# Fitting a helical minibinder to a response regulator receiver domain

A binder at this site must suit a chemically mixed surface, where nonpolar and acidic side chains share the target's helices and loops add polar groups nearby. Each group it covers gives up water and needs a suitable neighbour in return. The target is a response regulator receiver domain-containing protein from Burkholderiaceae, and the binder is a helical minibinder of 63 residues.

Target sequence: MAQTKQILLVDDQADAIDALAMLLELDGHGVRTAYSGADALAVVETFIPDVALIDVSMPDMSGMHLVQLLRSNPALANTRLIALTGYAGDADKKKAAEAGFDAHVTKPVSMDQLTRLVAEAGGDRPAT

Starting binder: PSPRERRRARLIEEIREDLQSIITAFDILDGLAPNATPAQRAERERIREEQRIRTARNRRRLA

Computed backbone of the complex, before any changes:
Amino acid sequence: MAQTKQILLVDDQADAIDALAMLLELDGHGVRTAYSGADALAVVETFIPDVALIDVSMPDMSGMHLVQLLRSNPALANTRLIALTGYAGDADKKKAAEAGFDAHVTKPVSMDQLTRLVAEAGGDRPAT
Amino acid sequence: PSPRERRRARLIEEIREDLQSIITAFDILDGLAPNATPAQRAERERIREEQRIRTARNRRRLA
């Protein structure tokens, strides 16, 4: 049985991200959405997620910039940061890892992959 | 499981499939955004409105 997680979704494309939020809520997760990097920074002042999914191609503050700001926040030290990359953005995979993301998901979002990544988030990782 | 639990599980799976279909459609349409035709933009607006209505209904039905 999957453990409930607190999830932040950051994407300026609200239609897809709102549908994804509902889907994750069906699985019992707590979900908050943000539609820009600035919105995401405001949300994490009062919401500490286990996992954040961040679109890399946002117009004002890119996901690459946002992840660096989130990594510098000690309250988010245990938050798993996952990049959402566009269909044509396979080159962004390497840059996402260099920017500090823990993993990436290529759109259209694979629910099997997302479910696994969400389950791995937080303090449930076994010791090595 | 009871007949009621089976019906609820089927409802949840129907909603899950609908949401996955909507996510895929928006991801594709967003990939086309600079070149979207008026018909593609109108379709996006129909899906957006339909999803808003479904979301409100589904939250009540699952509560």

All structures and outcomes here are computed, and none comes from measurement. Each variant makes its replacements in the best design so far and is compared with that design.

## 1. Arg16Phe

Binder Arg16, on helix 1, lies against target Leu23 and forms a salt bridge with target Asp27. The predicted effect of Arg16Phe is to reduce binding, so the starting design stays. The variant cannot be placed reliably on the target, leaving its contacts unknown, but losing the charge pair is a plausible cause.

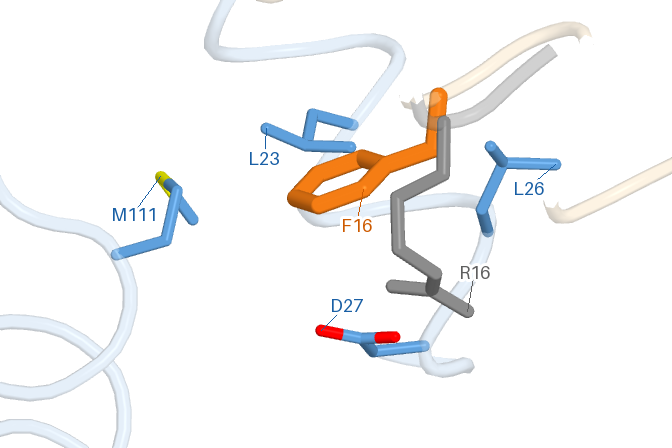
Arg16Phe overlaid on the earlier pose near target Leu23 and Asp27, with the old side chain gray, the new one orange and target residues blue. Only one of the repeated predictions is pictured each time, with dashes for its possible hydrogen bonds; the text follows the consensus of the predictions, so the two can differ.

## 2. Gln51Leu

Binder Gln51, on helix 2, only grazes target Asp15 and Ala19. With Gln51Leu, the design is predicted to bind far more tightly, and the replacement is carried forward. Leucine settles against target Asp15 and Ala16, probably burying nonpolar surface without the cost of drying an amide. Other contacts shift too: binder Arg48 gains a hydrogen bond to target Gln13, while binder Arg44 loses its salt bridge to target Asp15.

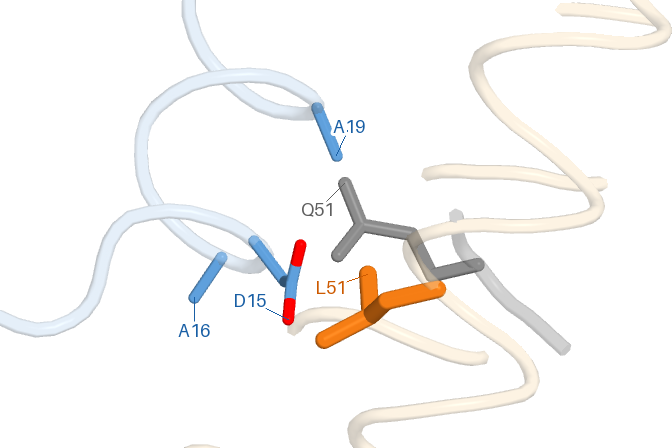
Gln51Leu beside target Asp15, Ala16 and Ala19, with the old binder overlaid on the new pose.

## 3. Arg59Met

Binder Arg59, on helix 2, touches target Met22 and pairs with target Glu25. In the Arg59Met variant, the modelled interaction is about as strong, and arginine stays. Methionine keeps the Met22 contact without the salt bridge, suggesting that this charge pair adds little, although shifts elsewhere may compensate.

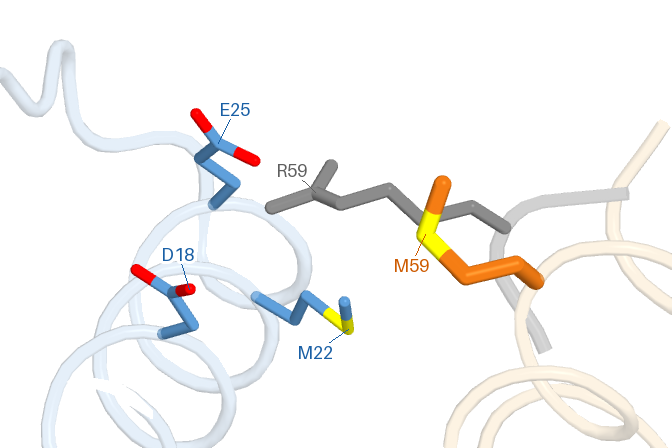
Arg59Met beside target Asp18, Met22 and Glu25.

## 4. Arg16Leu + Gln20Phe

On helix 1, binder Arg16 meets target Leu23, Asp27 and the Leu26 backbone, while binder Gln20 touches target Met111. The predicted effect of Arg16Leu + Gln20Phe is to reduce binding greatly, and both are dropped. Leucine contacts target Leu23 and Leu26, and phenylalanine reaches target Leu23, Ser110 and Met111. The added packing apparently cannot repay arginine's lost polar bonds, though the ring may carry its own cost.

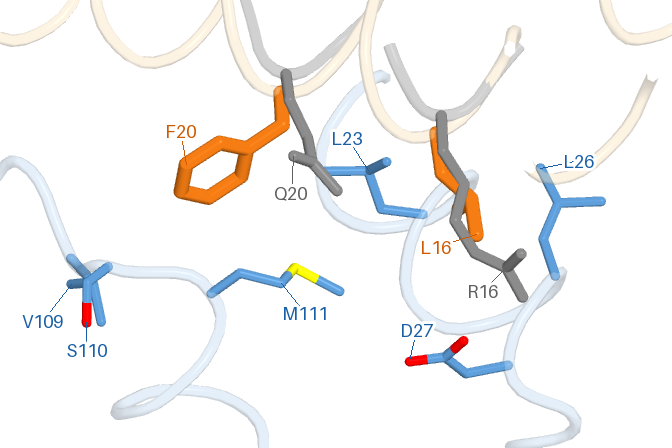
Arg16Leu + Gln20Phe near target Leu23, Leu26, Asp27 and Met111.

## 5. Leu51Arg

Binder Leu51 rests against target Asp15 and Ala16. With Leu51Arg, the design is predicted to bind far more loosely, so leucine stays. Arginine keeps those contacts, reaches target Ala19 and forms a salt bridge with target Asp15, while binder Arg48 loses its hydrogen bond to target Gln13. Stripping water from a charged group here probably costs more than the bridge returns.

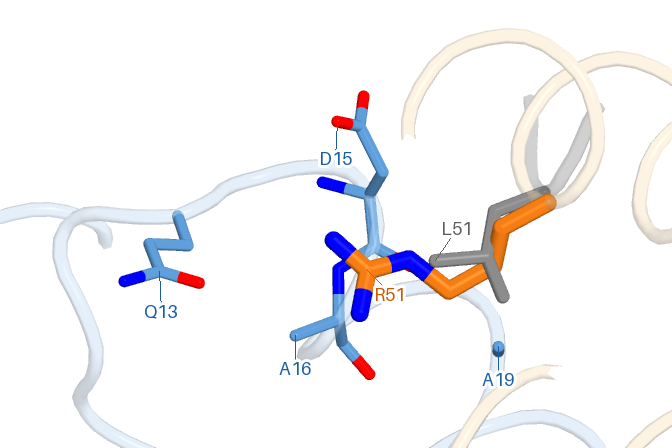
Leu51Arg among target Gln13, Asp15, Ala16 and Ala19.

## 6. Ile47Val + Asn58Gly

On helix 2, binder Ile47 has no lasting target contact, and binder Asn58 touches target Met22. In the Ile47Val + Asn58Gly variant, the modelled interaction is strengthened, and both replacements are carried forward. Valine also stays clear of the target, glycine merely brushes Met22, and binder Arg52 gains a salt bridge with target Asp15. The helix may sit differently, but the local contacts do not explain the gain, and neither replacement can be credited alone.

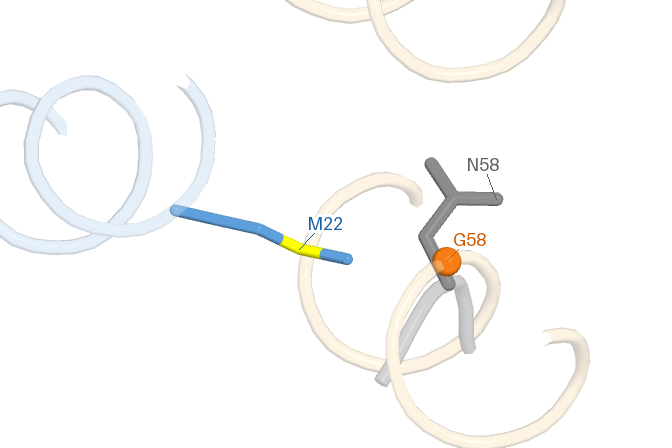
Asn58Gly beside target Met22.

## 7. Phe26Leu + Arg48Glu

Binder Phe26, on helix 1, covers target Gln13 and Ala16. Binder Arg48, on helix 2, hydrogen-bonds to target Gln13 and touches target Asp15. The predicted effect of Phe26Leu + Arg48Glu is to reduce binding sharply, and neither is kept. Leucine hardly reaches Ala16, and glutamate puts a negative charge beside Asp15. Lost packing and charge repulsion could both contribute.

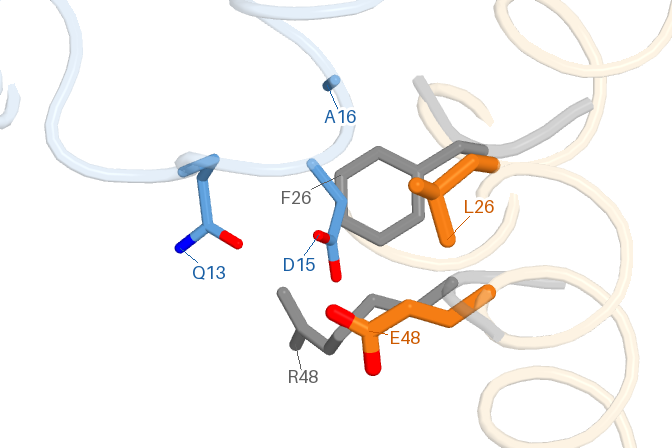
Phe26Leu + Arg48Glu near target Gln13, Asp15 and Ala16.

## 8. Thr24Val

Binder Thr24, on helix 1, leans on Pro108 in a target loop. With Thr24Val, the design is predicted to bind much like the best design so far, which keeps threonine. Valine has a similar shape and makes the same contact, so the hydroxyl seems dispensable.

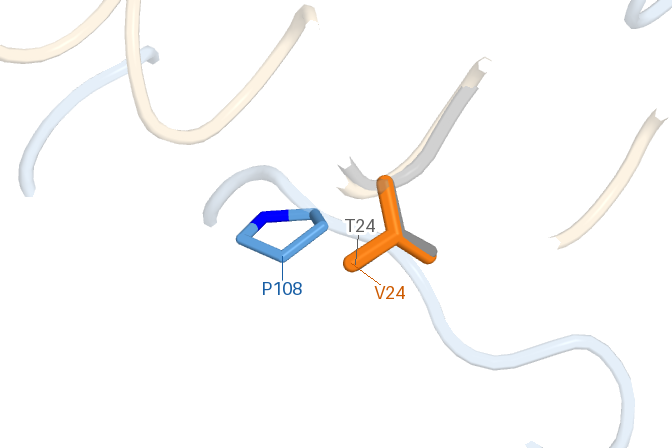
Thr24Val beside target Pro108.

## 9. Gln20Glu + Arg48Ala

Binder Gln20 touches target Leu23 and Met111, and binder Arg48 engages target Gln13 and Asp15. In the Gln20Glu + Arg48Ala variant, the modelled interaction is weakened, and the pair is dropped. Glutamate retains glutamine's contacts, while alanine touches Asp15 but cannot hydrogen-bond to Gln13. Either that loss or the new charge beside nonpolar residues could be responsible.

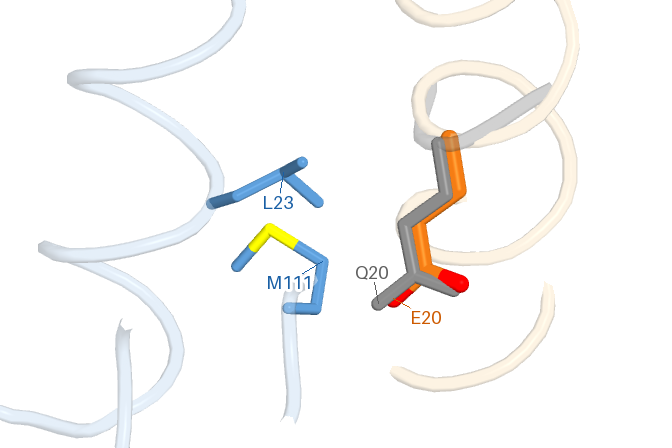
Gln20Glu beside target Leu23 and Met111.

## 10. Phe26Leu + Gly31Asp

On helix 1, binder Phe26 lies over target Gln13 and Ala16, and binder Gly31 skims target Tyr87. The predicted effect of Phe26Leu + Gly31Asp is to reduce binding greatly, so neither stays. Aspartate makes fuller contact with Tyr87, but leucine again scarcely reaches Ala16. Two large losses sharing Phe26Leu implicate the missing ring, though neither isolates it.

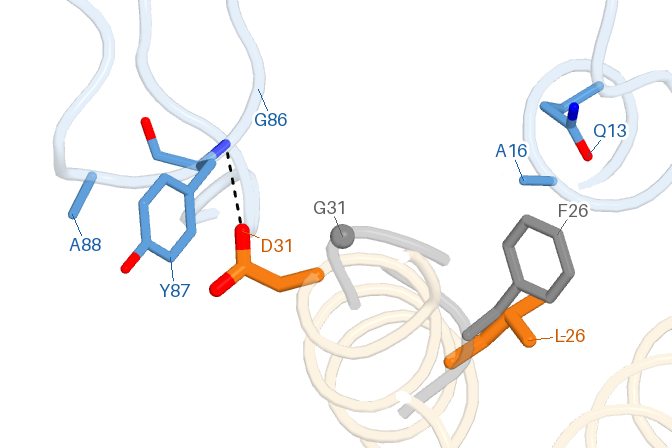
Phe26Leu + Gly31Asp near target Gln13, Ala16 and Tyr87.

## 11. Ile12Leu + Ile23Phe

On helix 1, binder Ile12 touches target Leu26, and binder Ile23 sits among target Ala19, Leu20 and Leu23. With Ile12Leu + Ile23Phe, the design is predicted to bind more loosely, and both isoleucines stay. Leucine keeps the old contact, whereas phenylalanine trades target Ala19 for target Ala16 and Val109. Binder Gln20, Thr24 and Arg52 all lose interactions, suggesting that the bulky ring disturbs the surrounding fit.

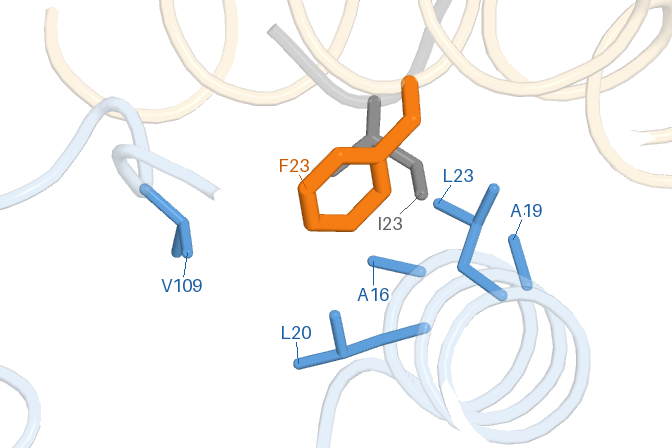
Ile23Phe among target Ala16, Ala19, Leu20, Leu23 and Val109.

## 12. Arg48Ala

Binder Arg48 lies against target Asp15 and hydrogen-bonds to target Gln13. In the Arg48Ala variant, the modelled interaction is weakened, so arginine stays. Alanine only grazes Asp15, and although binder Arg44 takes over the bond to Gln13, that apparently cannot replace a long, positive side chain here. This replacement could also account for the loss in variant 9, leaving the effect of Gln20Glu unresolved.

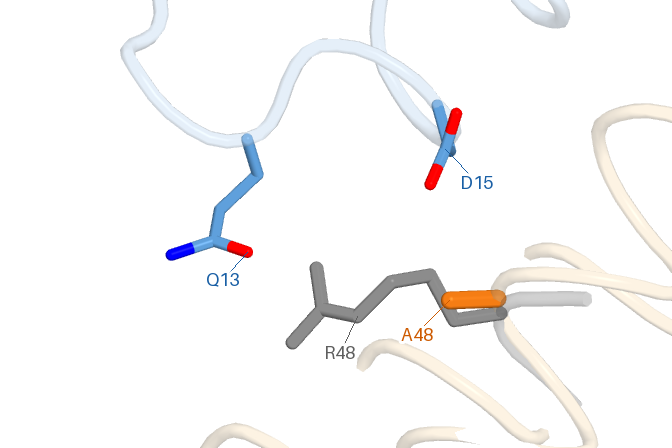
Arg48Ala beside target Gln13 and Asp15.

## 13. Leu51Met

Binder Leu51 contacts target Asp15 and Ala16. Leu51Met is predicted to do essentially nothing to binding, and leucine stays. Methionine keeps these contacts and adds target Ala19, though binder Arg48 and Arg52 lose polar bonds. Alongside the glutamine and arginine results, this suggests that position 51 prefers a nonpolar side chain, with some freedom of shape.

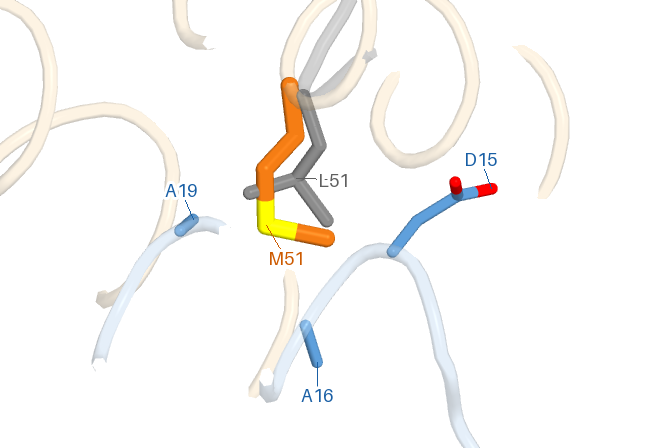
Leu51Met beside target Asp15, Ala16 and Ala19.

## 14. Phe26Ile + Asp27Trp

Binder Phe26 meets target Gln13 and Ala16, while its helix 1 neighbour Asp27 meets the target loop at Lys107 and Pro108. With Phe26Ile + Asp27Trp, the design is predicted to bind far more loosely, and both are dropped. Tryptophan keeps the loop contacts and adds target Leu20 and Val109, but isoleucine hardly reaches Ala16. Losing the phenyl ring, the negative charge or both probably outweighs the added surface.

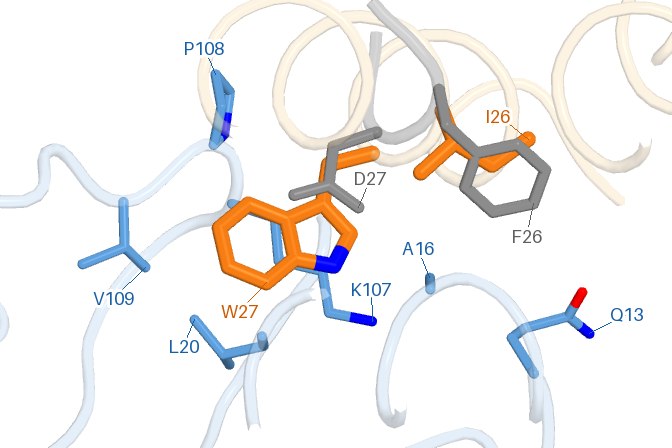
Phe26Ile + Asp27Trp near target Gln13, Ala16, Leu20, Lys107 and Pro108.

## 15. Asp27Glu

Binder Asp27 rests against target Lys107 and Pro108. In the Asp27Glu variant, the modelled interaction is preserved, and aspartate stays. Glutamate holds the same contacts and adds a hydrogen bond to the backbone of target Val109, with no evident net benefit. The site seems to accept an acid of either length.

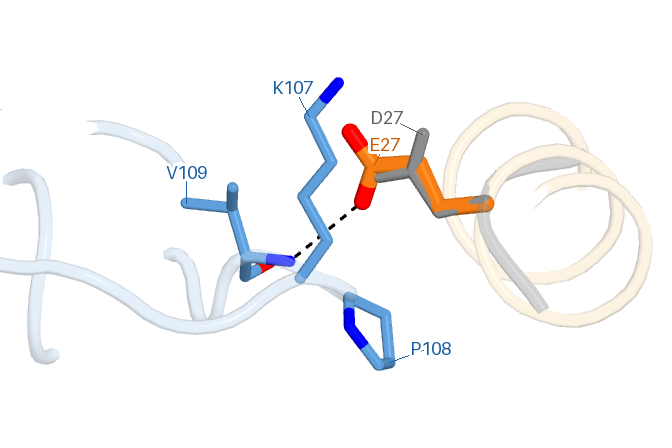
Asp27Glu beside target Lys107, Pro108 and Val109.

## 16. Leu19Ile + Asp27Phe

Binder Leu19, on helix 1, touches target Met22 and Leu23, and binder Asp27 touches target Lys107 and Pro108. The predicted effect of Leu19Ile + Asp27Phe is to reduce binding, so neither is kept. Isoleucine preserves leucine's contacts, while phenylalanine retains only Pro108. Removing the acid near Lys107 is a plausible cause, though isoleucine's different branching may also matter.

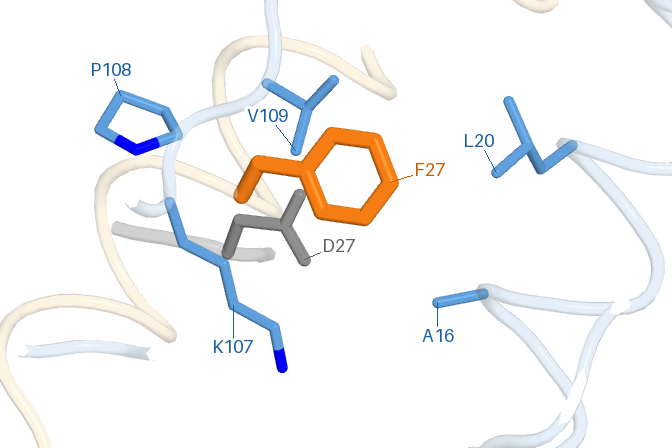
Asp27Phe near target Leu20, Lys107, Pro108 and Val109.

## 17. Asp27Gln

Binder Asp27 places an acidic side chain by target Lys107 and Pro108. With Asp27Gln, the design is predicted to bind more loosely, and aspartate stays. Glutamine touches Pro108 and hydrogen-bonds to the backbone of target Val109, but loses Lys107. The similarly sized glutamate makes that same bond without a penalty, which points to negative charge near the lysine as the useful feature.

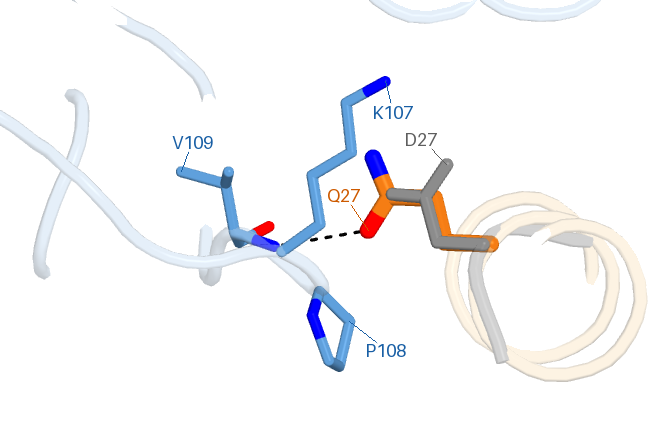
Asp27Gln beside target Lys107, Pro108 and Val109.

## 18. Ile22Leu + Thr24Val

On helix 1, binder Ile22 has no persistent target contact, and binder Thr24 touches target Pro108. In the Ile22Leu + Thr24Val variant, the modelled interaction is strengthened, and both are kept. Valine still meets Pro108, and leucine stays off the target. Among other shifts, binder Thr55 gains contact with target Ala19 and Met22, and binder Arg48 exchanges its bond to target Gln13 for a salt bridge with target Asp15.

Because Thr24Val alone changes little, the gain likely comes from Ile22Leu or from the combination. Leucine suits a helix better than isoleucine does, so it may help indirectly.

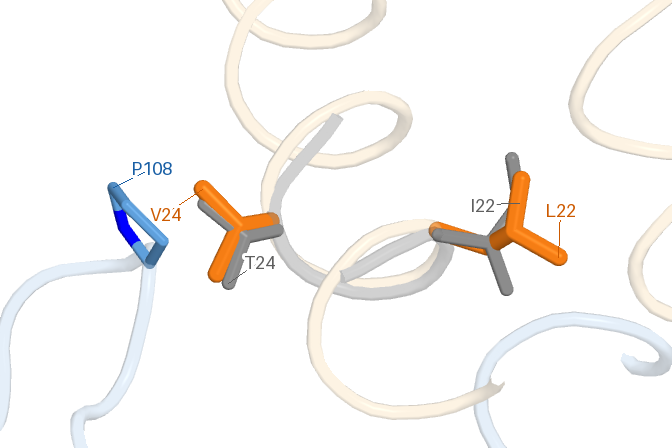
Ile22Leu + Thr24Val shown with target Pro108.

## The best design overall

Variant 18 is the best design, predicted to bind far better than the start, with a confidently modelled interface. It carries Ile22Leu + Thr24Val + Ile47Val + Gln51Leu + Asn58Gly.

Final binder: PSPRERRRARLIEEIREDLQSLIVAFDILDGLAPNATPAQRAERERVREELRIRTARGRRRLA

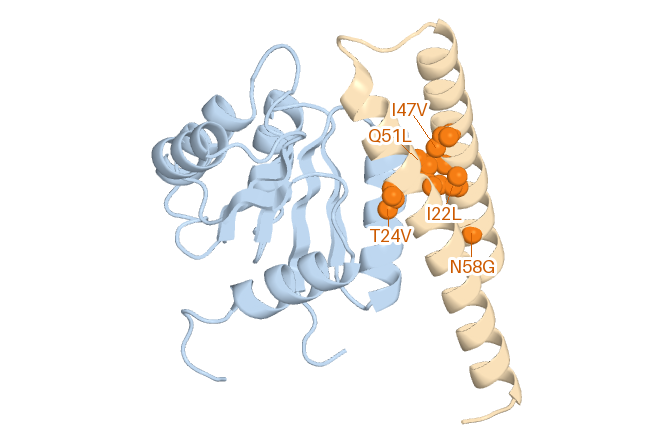
The whole final complex, with the target pale blue, the binder pale orange and side chains that differ from the start as orange spheres.

## What this target wants from a binder

The predictions favor a nonpolar core with well-placed charges around it. On helix 1, binder Ile12, Ile15, Leu19 and Ile23 cover the target's Ala19, Leu20, Met22, Leu23 and Leu26. Phenylalanine appears preferable at binder position 26, over target Gln13 and Ala16, although it is only ever replaced alongside another residue. On helix 2, position 51 favors leucine or methionine over glutamine or arginine, despite the nearby target acid.

The favored charges are binder Arg16 facing target Asp27, binder Arg48 near target Gln13 and Asp15, and aspartate or glutamate at binder position 27 beside target Lys107. Binder position 24 accepts threonine or valine, and position 59 accepts arginine or methionine. Positions off the interface also deserve attention, since binder Leu22 and Val47 each belong to a favored pair.

The predictions argue against removing the charges at binder positions 16, 27 and 48, shrinking Phe26, or putting arginine at position 51. Less certainly, they disfavor an aromatic ring at binder position 23. An extra contact or salt bridge is no guarantee of tighter predicted binding, because the side chain must also suit its surroundings.